Target, a DUF2442 domain-containing protein from Bacillota: MKSPDIIRAKVLDDYLIHITFENGEERIFDIKPYLKYPVFKPLKDEKEFNSYKIVDGTIEWSCGADLSTDTFYIESKALKNNAIM

Starting binder, a nanobody: QVQLVESGGGSAQPGGSLRLSCAVSGSGFRLLIMGWFRQAPGKQRELVARIFTDDGETNYADSVKGRFTISRDNGWNTVYLQSNSLKPEDSAVYYCNVLPRGLSSGALHEYWGQGTQVTVSS

Co-folded model of the target and the binder:
């Protein structure tokens, strides 16, 4: 089964990301465990963390950091709301 | 623990206005997201509006843009939904929804209000 594509993301305080998937699910992802890896260390800068874009159904930052859609979906915490549209 | 008290629902004529309020009480947390969802009979619960507490960014359903405005008090204890130019299709039970984060535990648990009925008749 393939994870749904990401259609919207909003970075929050404390390195959390509110993510909306194409199937209407909303989840909270915590990027903090990834900040120890070199490609993700630039995200400690608030300007860089806010530089994300949705590309090909996942999130990429201008510094080159990204994760697969599966990682965002599987490792996030589901919210019990259902955004329609 | 987080507690929600919704108010402001009721009946309105088409073109009228209602202001919904949701007071959030408790301690040991910071709210990350506050918002409103609604559910009409036989339909799925849908987002109406939300506000992110870090920068005040808002999201609105397309069906309410330009008519509804989400806002909050300075302390982020109460979220409001100013619902103008009401239509019969806005009739639904409106639910307050918040996402707090525990200050020491970091816990993330959504909380939902009990719901308040909004009825717009011709």
């Amino acid at each position: 089964m393939k994870s749904p594509d990401i259609i919207r993301a909003k970075v929050l305080d404390d390195y959390l990301i509110h993510i909306t998937f194409e199937n209407g699910e909303e989840r909270i992802f915590d990027i903090k465990p990834y900040l120890k890896y070199p490609v993700f260390k630039p995200l400690k800068d608030e300007k860089e963390f806010n530089s994300y874009k949705i590309v090909d159904g996942t999130i990429e930052w201008s510094c080159g950091a990204d994760l697969s859609t599966d990682t965002f979906y599987i490792e996030s915490k589901a919210l019990k709301n259902n955004a329609i549209m | 623990q987080v507690q929600l008290v919704e108010s402001g629902g009721g009946s309105a004529q088409p073109g009228g206005s209602l202001r919904l309020s949701c007071a959030v009480s408790g301690s040991g947390f910071r709210l990350l997201i506050m918002g409103w969802f609604r559910q009409a009979p036989g339909k799925q619960r849908e987002l109406v509006a939300r506000i992110f507490t870090d920068d005040g960014e808002t999201n609105y359903a397309d069906s309410v843009k330009g008519r509804f405005t989400i806002s909050r008090d300075n302390g982020w204890n109460t979220v409001y939904l100013q619902s103008n130019s009401l239509k019969p299709e806005d009739s639904a039970v409106y639910y307050c929804n918040v996402l707090p984060r525990g200050l020491s535990s970091g816990a993330l648990h959504e909380y939902w209000g009990q719901g308040t009925q909004v009825t717009v008749s011709s």

The site spans target strands bearing K10, L12, D13, L16, H18, E26 and I28, together with loop residues including D14 and K77 to N81. The nanobody's CDR2 faces K10, H18 and E26, while CDR3 covers L16, I28 and L79. Residues are numbered sequentially along each chain, without an antibody scheme. Every structure and binding outcome here is computed, and none comes from measurement.

## Round 1

Carrying F52Y/R101L, the predicted complex appears more stable than the starting one. Binder Y52 keeps the ring's packing on target K10, L12 and H18 and adds hydrogen bonds to R8 and H18. Binder L101 gives up a salt bridge with target D14 but removes a positive charge near target K32. Either replacement could explain the gain, and both enter the working design.

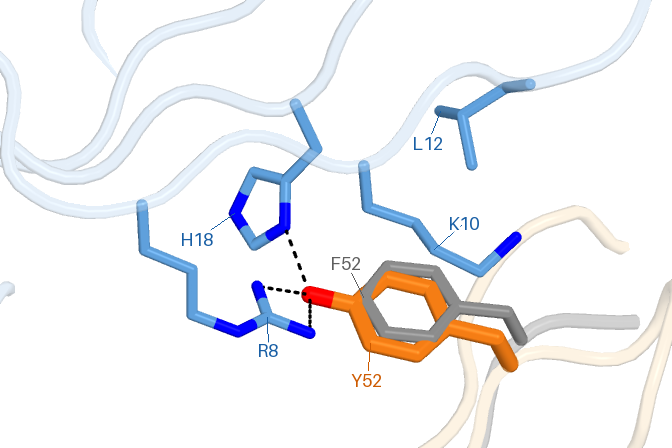
F52Y beside target R8, K10, L12 and H18, with the old side chain gray, the new one orange and target residues blue. These views use one predicted model apiece and draw its polar contacts as dashes; only those that persist from model to model count as bonds in the text.

## Round 2

Following D54A/E110D, the complex is predicted to be more stable. Binder A54 forfeits a salt bridge with target K10, although binder E57 regains one lost in round 1. The shorter binder D110 keeps its hold on target L79 and the K80 backbone, adding packing on K80 and a hydrogen bond to the N81 backbone. That closer fit may contribute. Both replacements are kept.

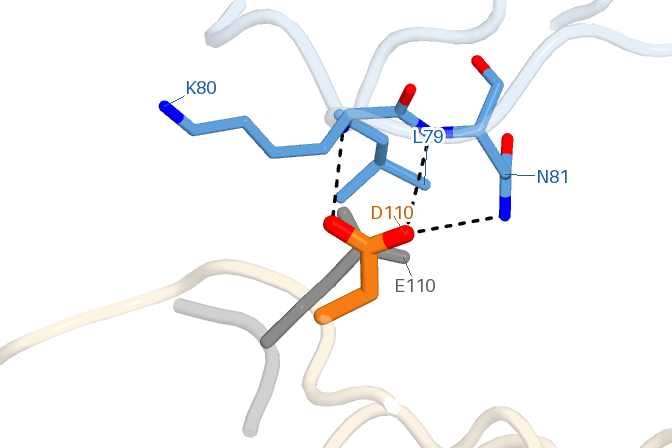
E110D with target L79, K80 and N81.

## Round 3

R30H/Y52I, placed in the working design, shifts predicted binding very unfavorably. No reliable pose emerges. Binder R30 had paired with target D13, and isoleucine at 52 can supply neither a flat ring nor a hydrogen bond to target H18. Either loss may matter, and the pair is discarded.

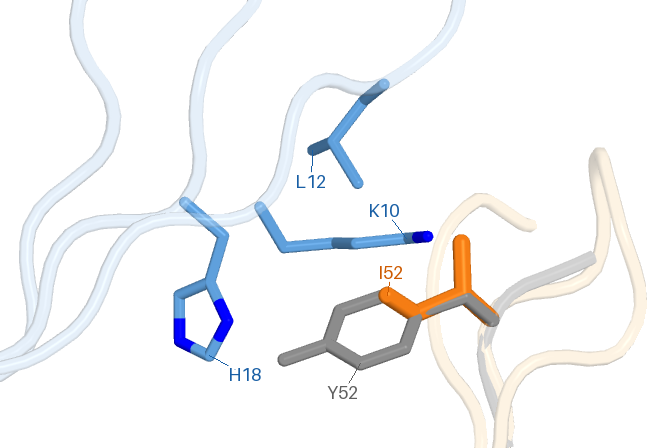
Y52I laid onto the earlier pose, with target K10, L12 and H18.

## Round 4

Carrying I33S/E57M/D110G, the modelled complex appears far less stable than the working design. Its pose is uncertain. The replacements remove side chains that packed on target L12 and H18, paired with K10 and gripped the K80 loop, respectively. Their effects cannot be separated, and none is kept.

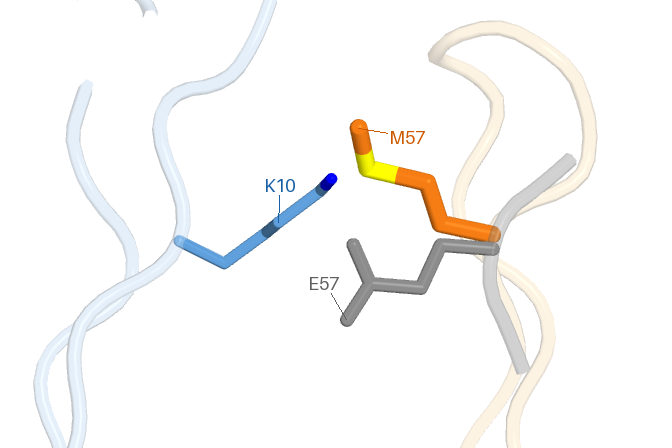
E57M laid onto the earlier pose, with target K10.

## Round 5

Following T58L/L108T, the complex is predicted to be about equally stable. Binder position 58 makes no lasting target contact with either side chain. Binder T108 only grazes target L16 and I28, where leucine packed, but binder Y52 and E57 pick up contacts with target R8, which may compensate. The working design is unchanged.

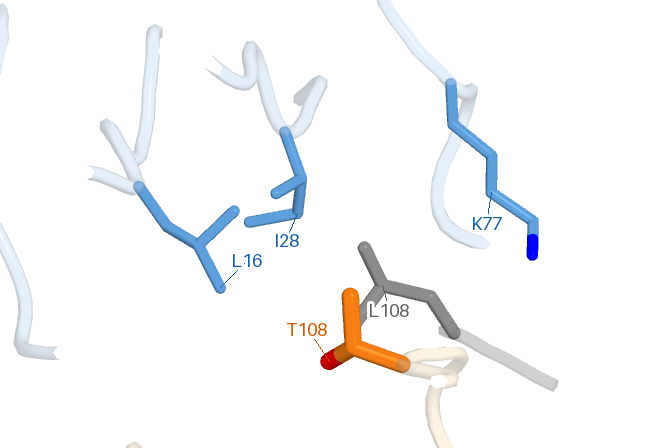
L108T with target L16, I28 and K77.

## Round 6

R50Y/D55G shifts predicted binding sharply for the worse. The nanobody has no well-defined placement. Binder R50 had lain against target H18 and paired with E26, while binder D55 paired with target K10. Neutral residues cannot replace these opposite-charge pairings, a plausible cause of the drop. Neither is adopted.

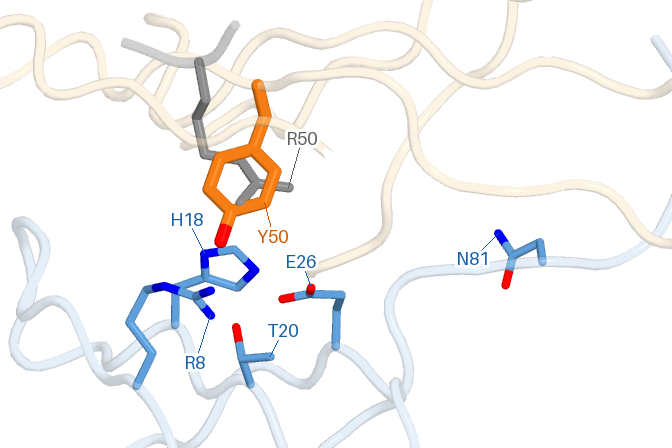
R50Y with target R8, H18, T20, E26 and N81.

## Round 7

With R50Y/L108M, the predicted complex appears much less stable than the working design. Again the pose is unresolved. Methionine preserves the hydrophobic character of binder 108, facing target L16 and I28, so suspicion falls on R50Y, shared with round 6, and the missing salt bridge to target E26. The pair is dropped.

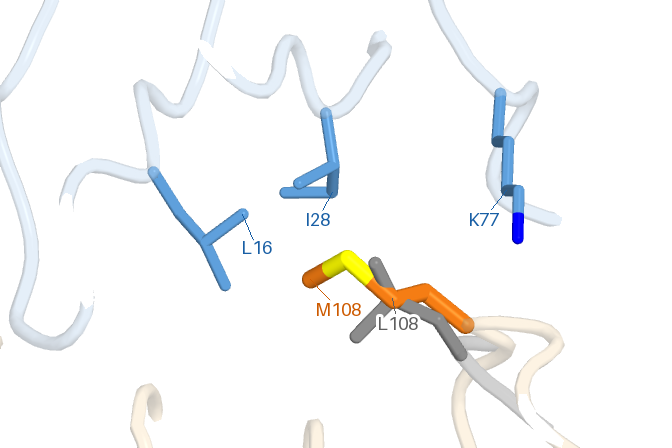
L108M laid onto the earlier pose, with target L16, I28 and K77.

## Round 8

Following R30M/A54R/T58K, the complex is predicted to be more stable. Where alanine only brushed target D13, binder R54 lies along V11, L12 and D13 and reaches a target helix, forming a salt bridge with E46 and a hydrogen bond to N50. Binder M30 trades a salt bridge with target D13 for packing, and binder K58 stays clear of the target. The arginine's reach is a likely contributor, though it is not isolated. All three join the working design.

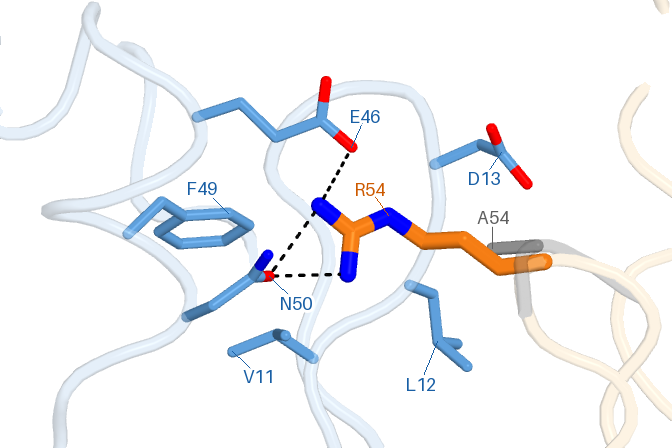
A54R with target V11, L12, D13, E46, F49 and N50.

## Round 9

D55Q/L99Y, introduced into the working design, shifts predicted binding very unfavorably. Binder Q55 loses the salt bridge with target K10. Binder Y99 keeps target L79 but loses I28, and binder L108 and D110 also shed contacts, suggesting that the larger ring disturbs CDR3. Both are rejected.

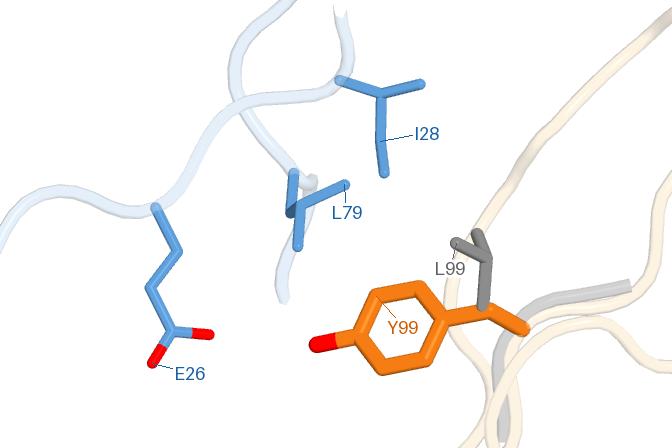
L99Y with target E26, I28 and L79.

## Round 10

Carrying R50A/T53D, the modelled complex appears far less stable than the working design. No dependable pose is found. Alanine at binder 50 cannot pair with target E26, and binder D53 would put a negative charge near target D13, which threonine only skimmed. Both could hurt, and neither is retained.

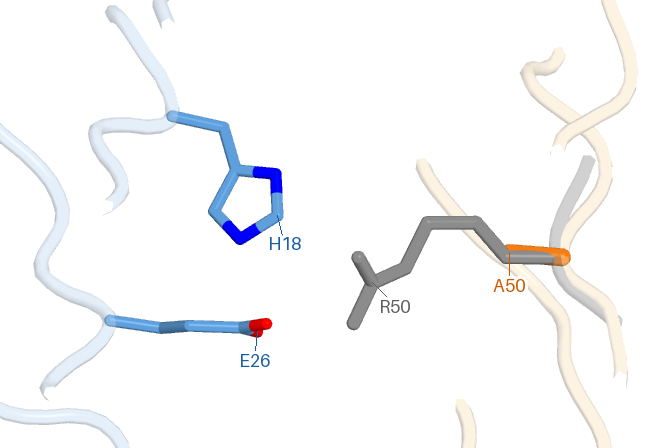
R50A laid onto the earlier pose, with target H18 and E26.

## Round 11

Following R54S/D110E, the complex is predicted to be less stable. Binder S54 falls short of target E46 and N50 and makes only glancing contact with the strand. Binder E110 keeps its hydrogen bond to the target K80 backbone but no longer packs on that residue. Shortening one side chain and lengthening the other may each cost contact, and the working design stands.

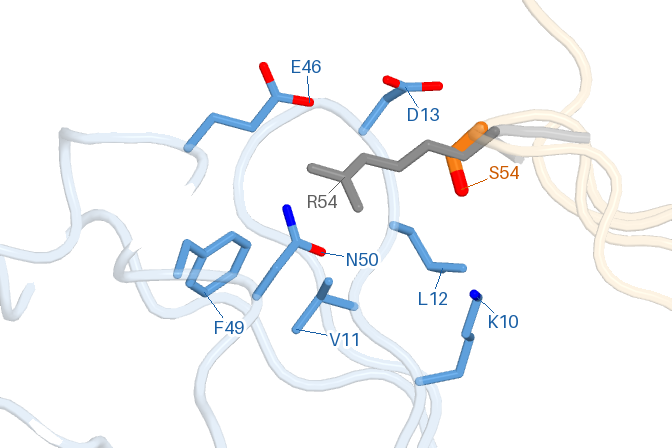
R54S with target K10, V11, L12, D13, E46, F49 and N50.

## Round 12

Y52E/E57Q shifts predicted binding strongly for the worse. The binding geometry cannot be assigned. Glutamate at binder 52 would put a charge where a ring covered target L12 and H18, and glutamine at 57 cannot form a salt bridge with target K10. Either could be responsible, and both are set aside.

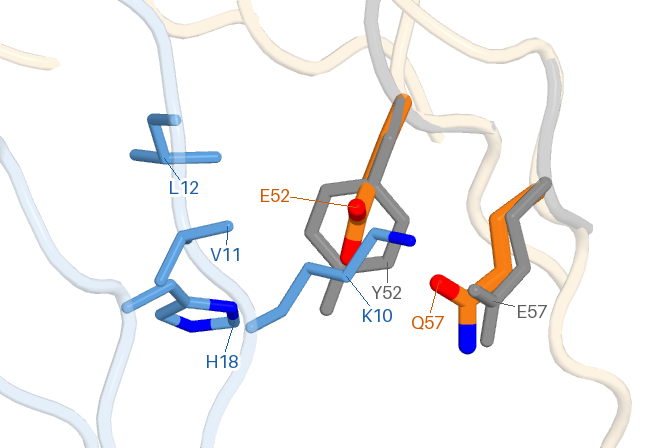
Y52E/E57Q laid onto the earlier pose, with target K10, V11, L12 and H18.

## Round 13

With R54H/D55G, the predicted complex appears much less stable than the working design. Binder H54 still packs on the target strand and hydrogen bonds to K10, D13 and N50, but it lacks the salt bridge to E46. Binder G55 loses the one to target K10. The new hydrogen bonds seem a poor exchange for these charge pairs, and the variant is dropped.

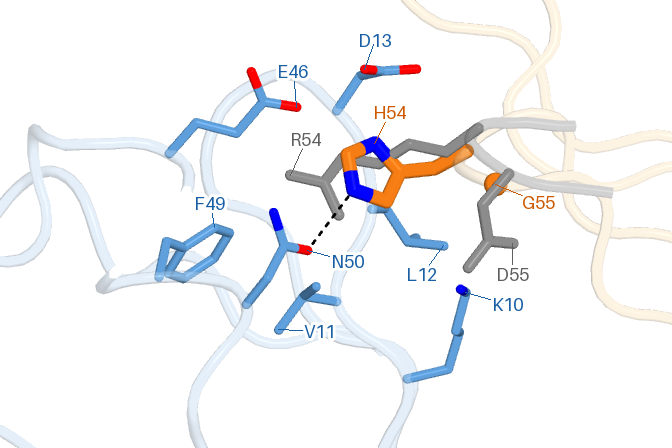
R54H/D55G with target K10, V11, L12, D13, E46, F49 and N50.

## Round 14

Following Y52F/R54D/E57D, the complex is predicted to be far less stable. Binder F52 loses the hydrogen bond to target H18, and binder D57 keeps its salt bridge with target K10 without the packing. Binder D54 no longer engages target E46 or N50 and may suit this acidic neighborhood poorly. The pose also moves, costing contacts at binder M30, I33 and R50. None is carried forward.

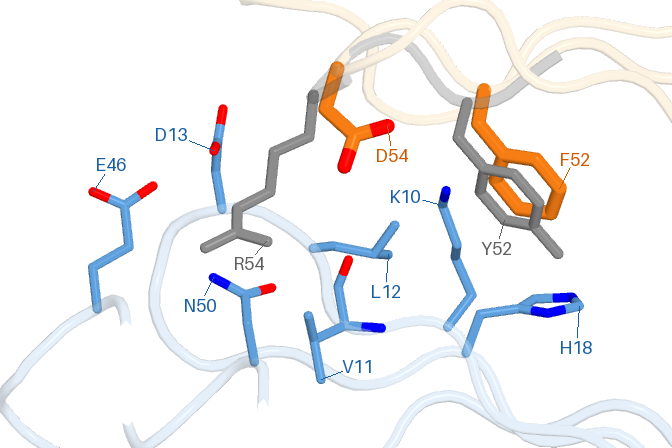
R54D/Y52F with target K10, V11, L12, D13, H18, E46 and N50.

## Round 15

L32F/R54Y, placed in the working design, shifts predicted binding very unfavorably. Binder F32 adds target L16 to its contacts, but binder M30 and I33 lose packing, perhaps through crowding in CDR1. Binder Y54 offers target E46 a hydrogen bond instead of a salt bridge and loses V11, L12 and N50. The pair is not kept.

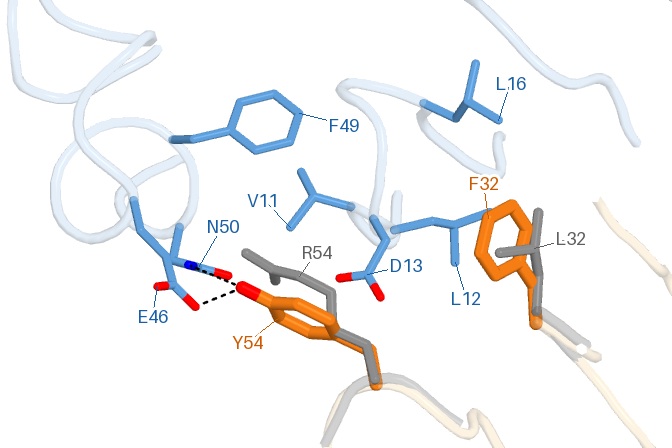
R54Y/L32F with target V11, L12, D13, L16, E46, F49 and N50.

## Round 16

Carrying R50N/R54I/E57F, the modelled complex appears far less stable than the working design. No credible pose results. The replacements remove the charged partners of target E26, E46 and K10 together, which probably explains the decline without ranking their importance. All are discarded.

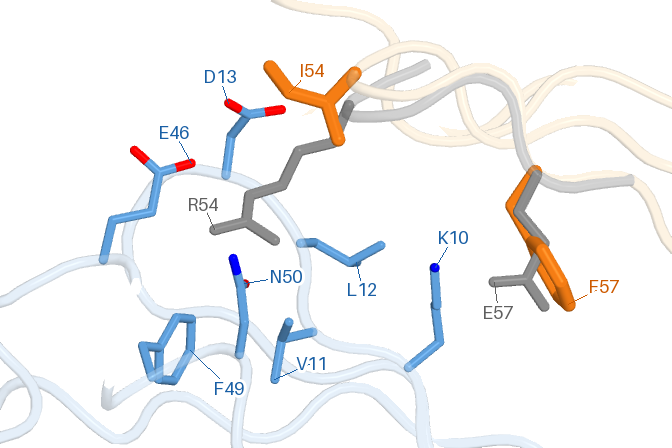
R54I/E57F laid onto the earlier pose, with target K10, V11, L12, D13, E46, F49 and N50.

## The resulting design

The best design is that of round 8, which differs from the start by R30M/F52Y/D54R/T58K/R101L/E110D and is predicted to bind far better.

Final sequence: QVQLVESGGGSAQPGGSLRLSCAVSGSGFMLLIMGWFRQAPGKQRELVARIYTRDGEKNYADSVKGRFTISRDNGWNTVYLQSNSLKPEDSAVYYCNVLPLGLSSGALHDYWGQGTQVTVSS

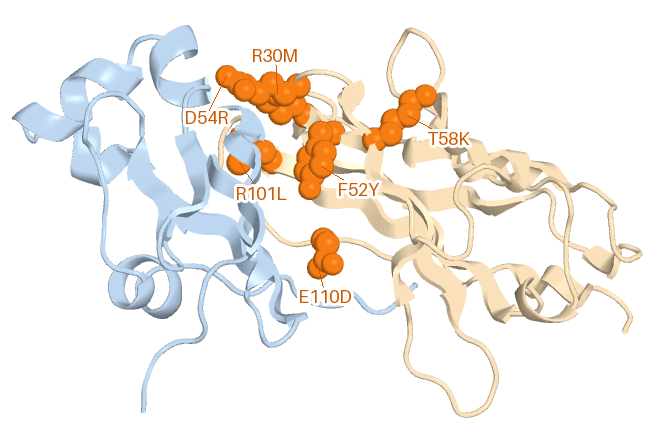
The final complex, with the target pale blue, the binder pale orange and side chains that differ from the start as orange spheres.

## What the target asks of a binder

The predictions favor a CDR2 that matches the target's charges: arginine at binder 50 for target E26, arginine at 54 reaching target E46 and N50, and acids at 55 and 57 for target K10. Between them, they favor tyrosine at binder 52, covering target L12 and hydrogen bonding to H18.

Around this core, the preferred binder side chains are aliphatic: L32 and I33 against target L12, and L99, L101 and L108 over the patch formed by target L16, I28 and L79. A short acid at binder 110 suits the target K80 loop. Binder 58 makes no steady contact, and 108 appears to tolerate threonine.

The predictions argue against removing the charges at binder 50, 55 or 57, replacing arginine at 54, losing the ring at 52, or introducing rings at 32 or 99. Because every round combines replacements, these preferences remain inferences rather than isolated effects.